Scientist: A phenylalanine sits on one of the target's helices, with a leucine beside it and lysines nearby. The protein is a 14.7 kDa ribonuclease H-like protein from the Bacteroidota/Chlorobiota group.

The target sequence is: MSRIKVYTDGASRGNPGESGIGIIIYNEDGSKLKSWNEYTGTLTNNQAEYRAFLKAIELIRELKLSHKISFVEFFADSQLLVKQMNLEYKVKDAGLKQLFLKAQKDVNSLRIPYKITHIERNLNKEADKLANQGIDNKNII

The starting design, a 67-residue minibinder, is: QEESFEDELYRLMAQRQQQRQAQGAPNGGLTPQELMALEDYPLDDSEAARQRRRQRSPEEYMRPFAN

This is the structural model for those sequences.
């Protein structure tokens, strides 16, 4: 049984703009369990942040197949996402509300205790690099 | 009346979520009933509807979904 640390970031080149997501997952001993980057198409900044969080839940579900996970610490540099998920901010935007409701459902479906913590951008550099790689690695002609 | 009904609803849900998380519960997020309450929260913004919401507690608002 292990505690894991999950870092997420959504990157957008414009608001809305070309977007990517980055996720990196560590075991509590600091070893890397998973990293992910992905191009998402056109999203707003906040939509990209939620899409990264949702992808992280999918990756955790996959890790459960081969790891016994006792606790999940989520880290994001989006204050809006963190405060909305912790119910400190209301979600008024209809599009973002649908992502928020799905995120609440999906994280609960893991059946693992968790917390979501805001961190400064300079502490989220690897997830940010992965998110930007998702955009940069789309097809180049 | 210094808090709106929506503000009290979010505060109650946040308190319940925090309690579940502090207990290490595997269902530390919003319950299905809480999710339904947020999905179904009326967008009727008339003054009459605002007054009706101010007359109900957040707990009463969520009770029909707990059946």
């Amino acid at each position: 049984m292990s505690r894991i640390k999950v870092y997420t970031d959504g990157a957008s080149r414009g608001n809305p703009g070309e977007s990517g997501i980055g996720i990196i997952i560590y075991n509590e001993d600091g070893s890397k369990l998973k990293s992910w980057n992905e191009y998402t198409g056109t999203l707003t900044n906040n939509q990209a942040e939620y899409r990264a969080f949702l992808k992280a839940i999918e990756l955790i579900r996959e890790l459960k197949l081969s790891h016994k996970i006792s606790f999940v610490e989520f880290f994001a540099d989006s204050q809006l996402l963190v405060k909305q998920m912790n119910l400190e901010y209301k979600v008024k935007d209809a599009g973002l509300k649908q992502l928020f409701l799905k995120a609440q459902k999906d994280v609960n479906s893991l059946r693992i205790p968790y917390k979501i913590t805001h961190i400064e951008r300079n502490l989220n550099k690897e997830a940010d690099k992965l998110a930007n790689q998702g955009i940069d690695n789309k097809n180049i002609i | 009346q210094e808090e709106s009904f929506e503000d009290e609803l979010y505060r109650l849900m946040a308190q319940r979520q925090q309690q579940r998380q502090a207990q290490g519960a595997p269902n530390g997020g919003l319950t299905p009933q809480e999710l339904m309450a947020l999905e179904d929260y009326p967008l009727d913004d008339s003054e009459a509807a605002r007054q009706r919401r101010r007359q109900r507690s957040p707990e009463e608002y969520m009770r029909p979904f707990a059946n």

What do we know about the pair?

Colleague: The starting design has no reliable predicted placement on the target. Every structure and every effect on binding discussed here is computed, not measured. Each candidate is compared with the template, meaning the best design so far.

Scientist: What happens with M13Q, in the binder's first helix?

Colleague: It ranks lower, so the starting design remains the template. The substitution trades a greasy methionine for a polar amide, but neither version docks convincingly, so there are no dependable contacts to explain the drop.

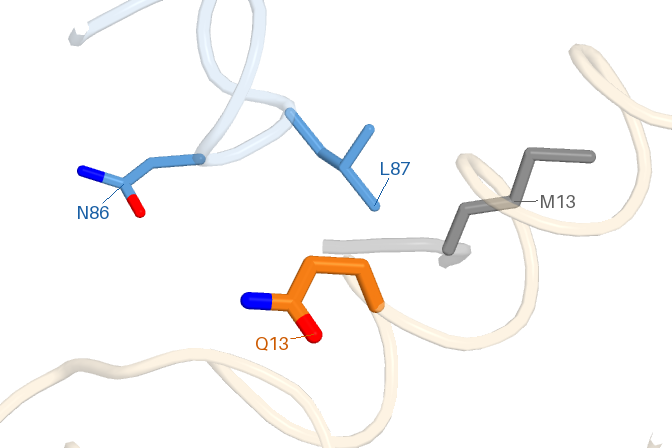
M13Q beside target N86 and L87, with the old side chain gray, the new one orange and target residues blue. Here and below, any dashes link polar atoms that lie close in one sampled model; the description keeps to bonds found in a majority of the models.

Scientist: And E6P, earlier in that helix?

Colleague: The modelled interaction gets weaker, and the placement stays uncertain. Proline removes a negative charge and cannot donate a helical backbone hydrogen bond. Either could matter, though the predictions don't say which.

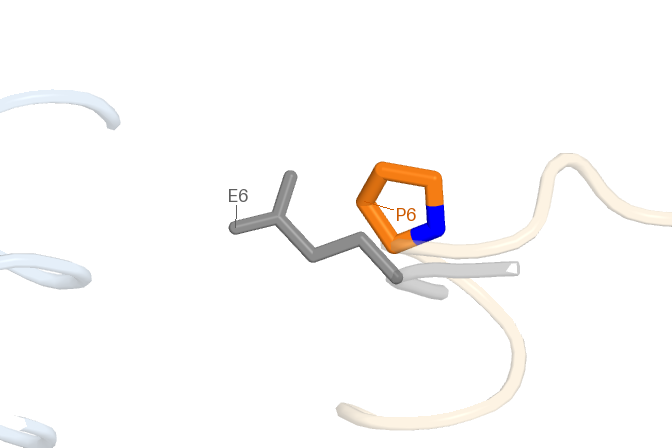
E6P, with the old binder laid onto the new pose and no target residue close enough to draw.

Scientist: How does M13L compare?

Colleague: This candidate ranks higher and becomes the template. Where methionine had no reliable placement, leucine grazes target L87. So faint a contact is a thin explanation. Leucine is nonpolar and favors helices, so it may also steady the first helix in a way glutamine does not.

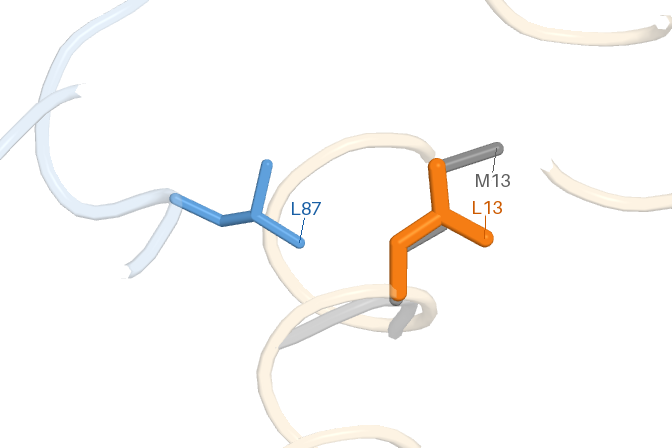
M13L with target L87.

Scientist: What about L30I, in the loop after that helix?

Colleague: It ranks below the template. Binder L30 rests against target L87 and Q104, and its backbone hydrogen-bonds to target N108. With isoleucine, the docking becomes uncertain again. The side chains are the same size, but isoleucine branches closer to the backbone, which may disturb the loop's fit.

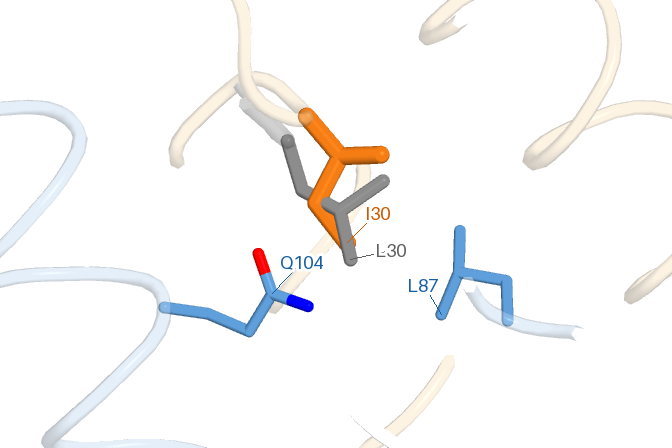
L30I with target L87 and Q104.

Scientist: What does P42L do in the second helix?

Colleague: The modelled interaction gets stronger, and the substitution is carried forward. Proline only skims target K97. Leucine nestles against K97, F100 and L101 and makes a backbone hydrogen bond to K97, while binder L43 gains contact with L101. Elsewhere, binder A14, P26 and L30 lose their packing against target L87, R111 and Q104, respectively. Covering the hydrophobic patch at F100 and L101 appears to outweigh those losses, and removing a proline may also suit the helix.

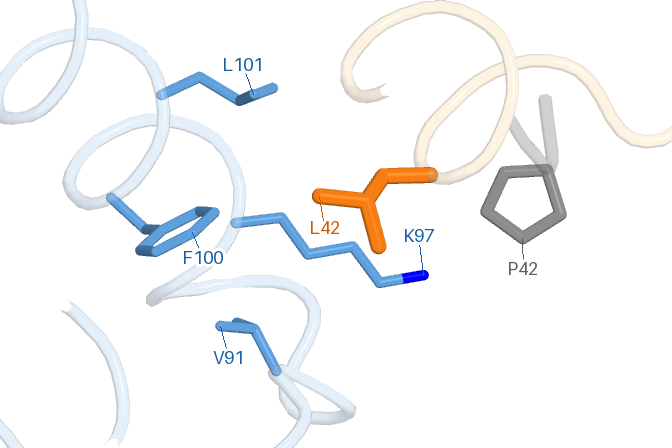
P42L with target V91, K97, F100 and L101, the old binder laid onto the new pose.

Scientist: Back in the first helix, what comes of D7N?

Colleague: The ranking is essentially unchanged, so aspartate stays. Its salt bridge with target K90 becomes a hydrogen bond from asparagine to the same lysine. A neutral polar partner seems sufficient here, perhaps because binder E6 still supplies negative charge nearby.

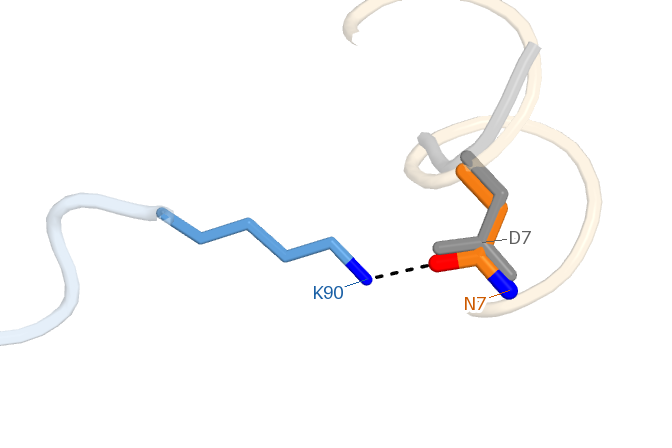
D7N with target K90.

Scientist: And Q17E, further along that helix?

Colleague: That candidate ranks far lower. Glutamine lightly contacts target M85, N86, L87, Q104 and Y114, whereas glutamate keeps only L87 and Y114. Binder Y10 also loses its hydrogen bond to the backbone of target V91, and binder P26 loses its backbone pairing with target I112. Glutamate has nearly the same shape but adds a charge and lacks the amide's hydrogen bond donor. That probably suits these uncharged surroundings poorly.

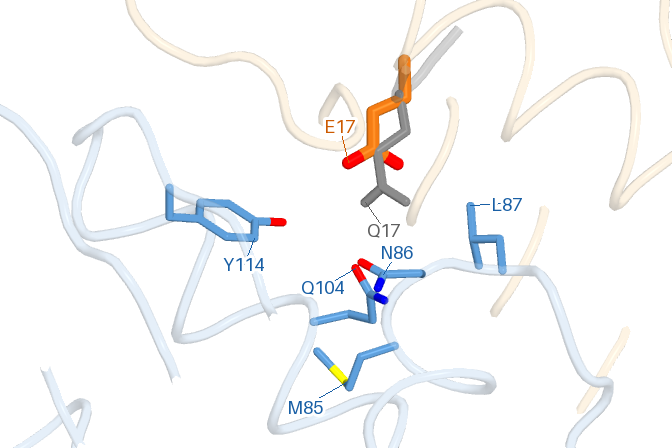
Q17E with target M85, N86, L87, Q104 and Y114.

Scientist: How does L38F fare in the second helix?

Colleague: It comes out level with the template, and leucine is retained. Leucine lies against target F100, and phenylalanine reaches both F100 and L87. Binder P26 regains contact with target R111, and the backbone of binder G29 hydrogen-bonds to target Y114. There is apparently room for a ring, but the added contacts bring no clear predicted gain.

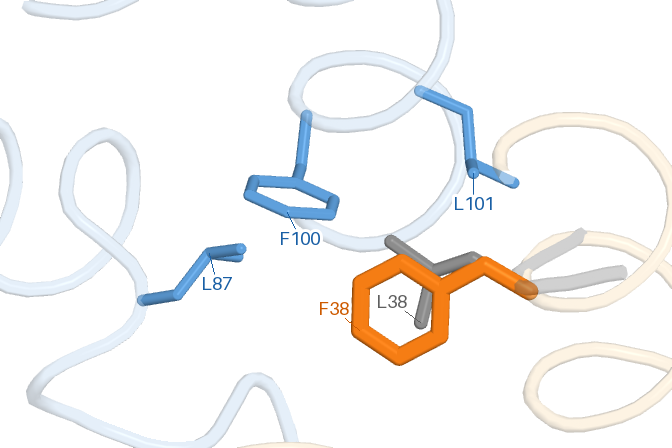
L38F with target L87, F100 and L101.

Scientist: What about L43F, in the same helix?

Colleague: The modelled interaction holds about steady, and the template stands. Leucine covers target Q98 and L101, while phenylalanine covers those and K97 too. Either nonpolar side chain seems able to shield L101, with little to gain from the extra reach.

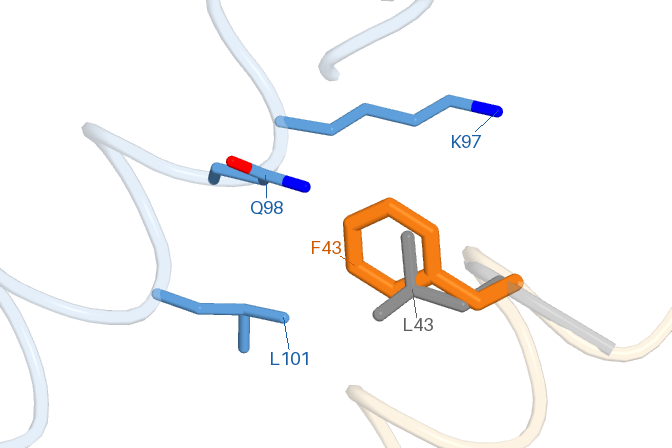
L43F with target K97, Q98 and L101.

Scientist: Where does L38Y land?

Colleague: Far below the template. Tyrosine still sits against target F100, as leucine does, but the binder shifts. Binder E6 switches its salt bridge from target K92 to K97. Binder Y10 swaps its hydrogen bond to the target backbone at V91 for bonds at L87 and Y89, and the backbone link between binder P26 and target I112 disappears. Since phenylalanine is tolerated, the likely cause is the hydroxyl, which may be hard to accommodate in this nonpolar spot.

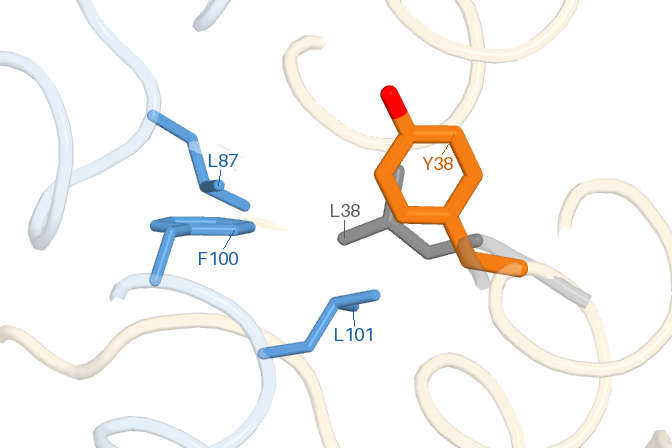
L38Y with target L87, F100 and L101.

Scientist: And L43Q?

Colleague: The modelled interaction weakens. Leucine's packing against target Q98 and L101 dwindles to a glancing contact with glutamine. Together with the phenylalanine result, this suggests that hydrophobic character matters more than exact shape at this position.

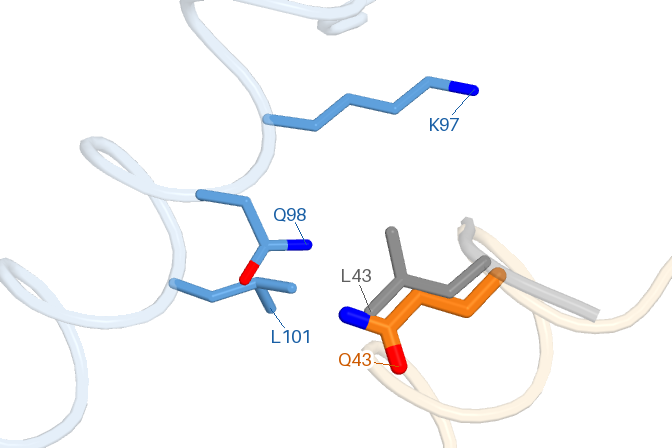
L43Q with target K97, Q98 and L101.

Scientist: What is the effect of P64T, in the fourth helix?

Colleague: It ranks higher, giving a new template. Neither proline nor threonine makes a lasting contact with the target, so the interface doesn't explain the gain. Restoring a backbone hydrogen bond donor might help the binder's own fold.

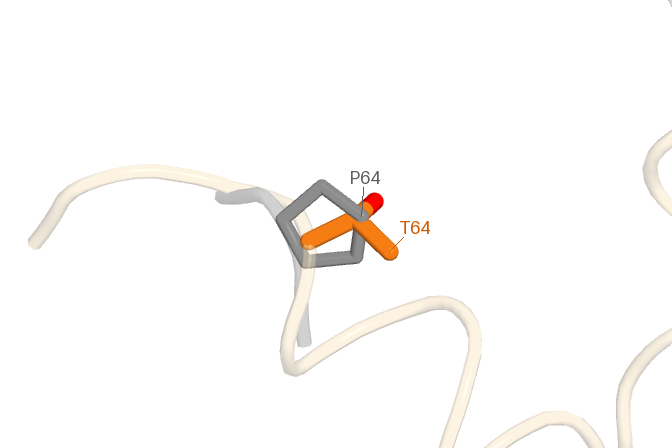
P64T, with no target residue close enough to draw.

Scientist: And M62I, close by?

Colleague: The modelled interaction strengthens, so isoleucine joins the template. Neither the flexible methionine nor the branched isoleucine engages the target consistently. A hydrogen bond from the backbone of binder G29 to target N108 is even lost, and the contacts leave the improvement unexplained.

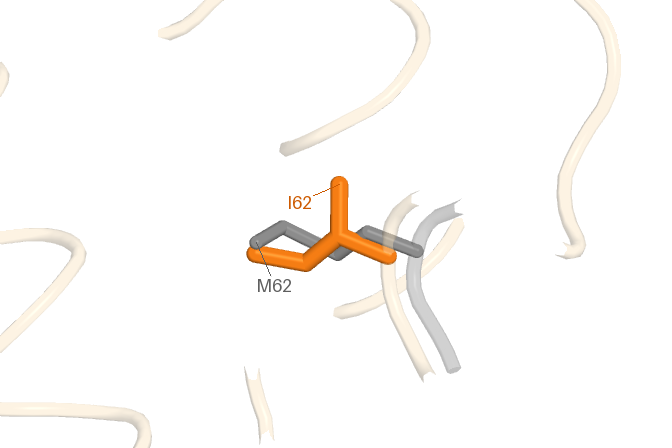
M62I, with no target residue near enough to show.

Scientist: What follows from Q18R, in the first helix?

Colleague: The ranking hardly moves, and glutamine stays. Although it adjoins binder Q17, this position has no persistent target contact with either side chain, which may be why the added positive charge is tolerated.

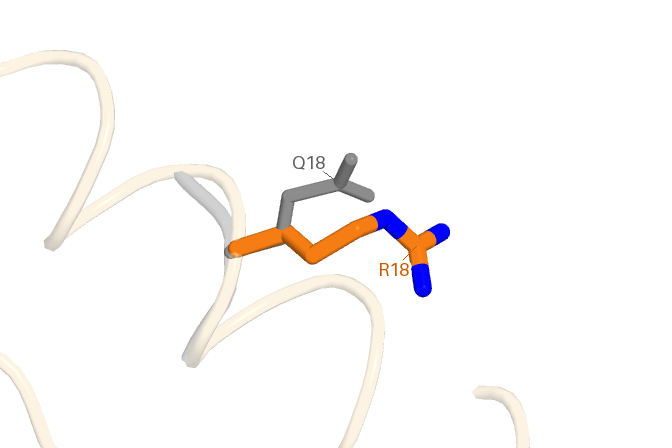
Q18R, with no target residue within drawing range.

Scientist: How about M36R, in the second helix?

Colleague: It ranks about the same and is not adopted. A nonpolar side chain becomes a charged one, but neither settles against the target. The position presumably faces away from the binding surface.

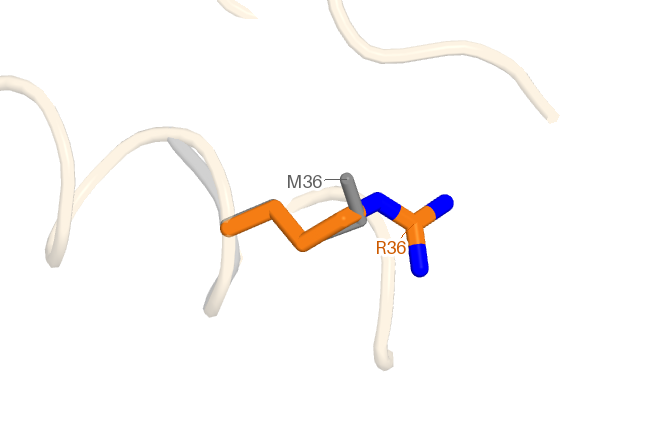
M36R, with no target residue close enough to draw.

Scientist: What does E6Y do in the first helix?

Colleague: The modelled interaction gets weaker, so glutamate remains. Binder E6 lies along target K90 and forms salt bridges with K90 and K92. Tyrosine keeps the packing but gives up the charge pairing. Binder Y10 also loses its bond to the backbone of target V91, and binder L43 its contact with target Q98. The acid probably helps hold the helix against this lysine-bearing loop.

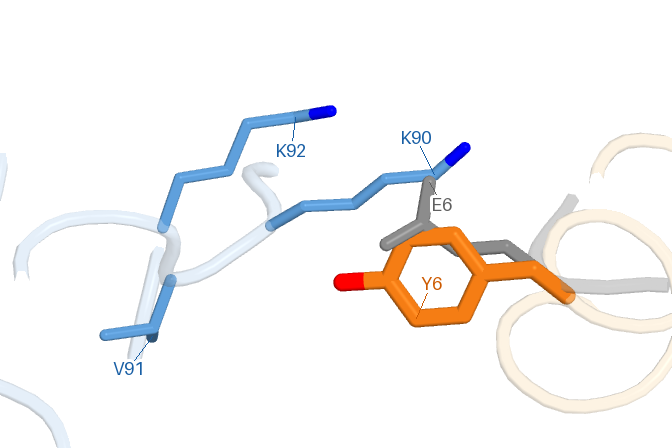
E6Y with target K90, V91 and K92.

Scientist: And Q55G, in the third helix?

Colleague: There is no appreciable change in rank, and the template is kept. Glycine removes the side chain and tends to loosen helices, but neither residue has a regular partner on the target, and no net cost shows.

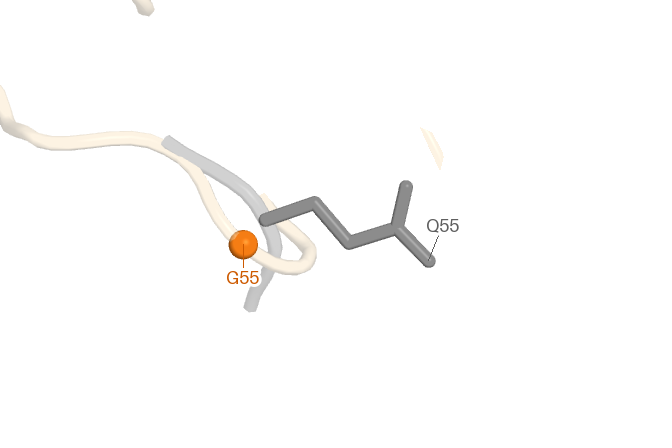
Q55G, with no target residue near enough to show.

Scientist: Which design is best overall?

Colleague: The one carrying M13L+P42L+M62I+P64T. It ranks far higher than the start, and its interface is predicted with confidence.

Its sequence is: QEESFEDELYRLLAQRQQQRQAQGAPNGGLTPQELMALEDYLLDDSEAARQRRRQRSPEEYIRTFAN

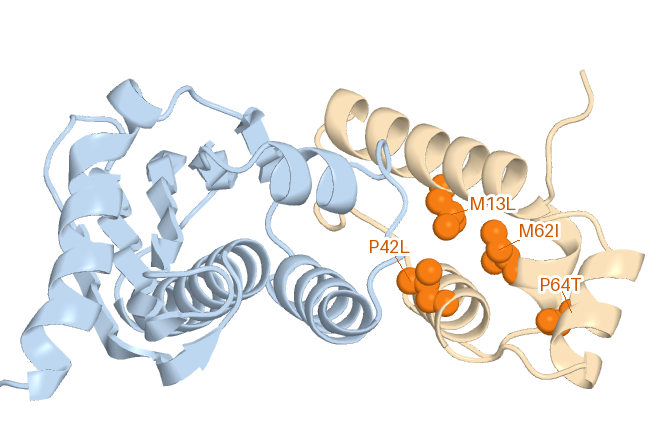
The whole final complex, target pale blue and binder pale orange, with side chains that differ from the start as orange spheres.

Scientist: So what does this target want from a binder?

Colleague: The predictions favor a hydrophobic helix face with polar anchors around it. Binder L38, L42 and L43 cover the target helix around F100 and L101, with phenylalanine tolerated at 38 or 43. Alongside, binder L35 leans on target Q104 and K105, and binder E39 lies against L101 while forming a salt bridge with K105. Target L87 is covered by binder Y10, A14 and L30.

For target K90 and K92, the predictions favor an acid at binder position 6, while position 7 can be acidic or an amide. Binder Y10, Q17 and Q21 hydrogen-bond to the target backbone at V91, M85 and Y114, respectively. In the binder's loop, the backbone at P26 and L30 bonds to target I112 and N108, and N27 bonds to target R111. Leucine at 13, isoleucine at 62 and threonine at 64 are also favored, for less clear reasons.

The predictions argue most strongly against glutamate at binder position 17 and tyrosine at 38. They also disfavor glutamine at 13 or 43, isoleucine at 30, proline at 42, and proline or tyrosine at 6.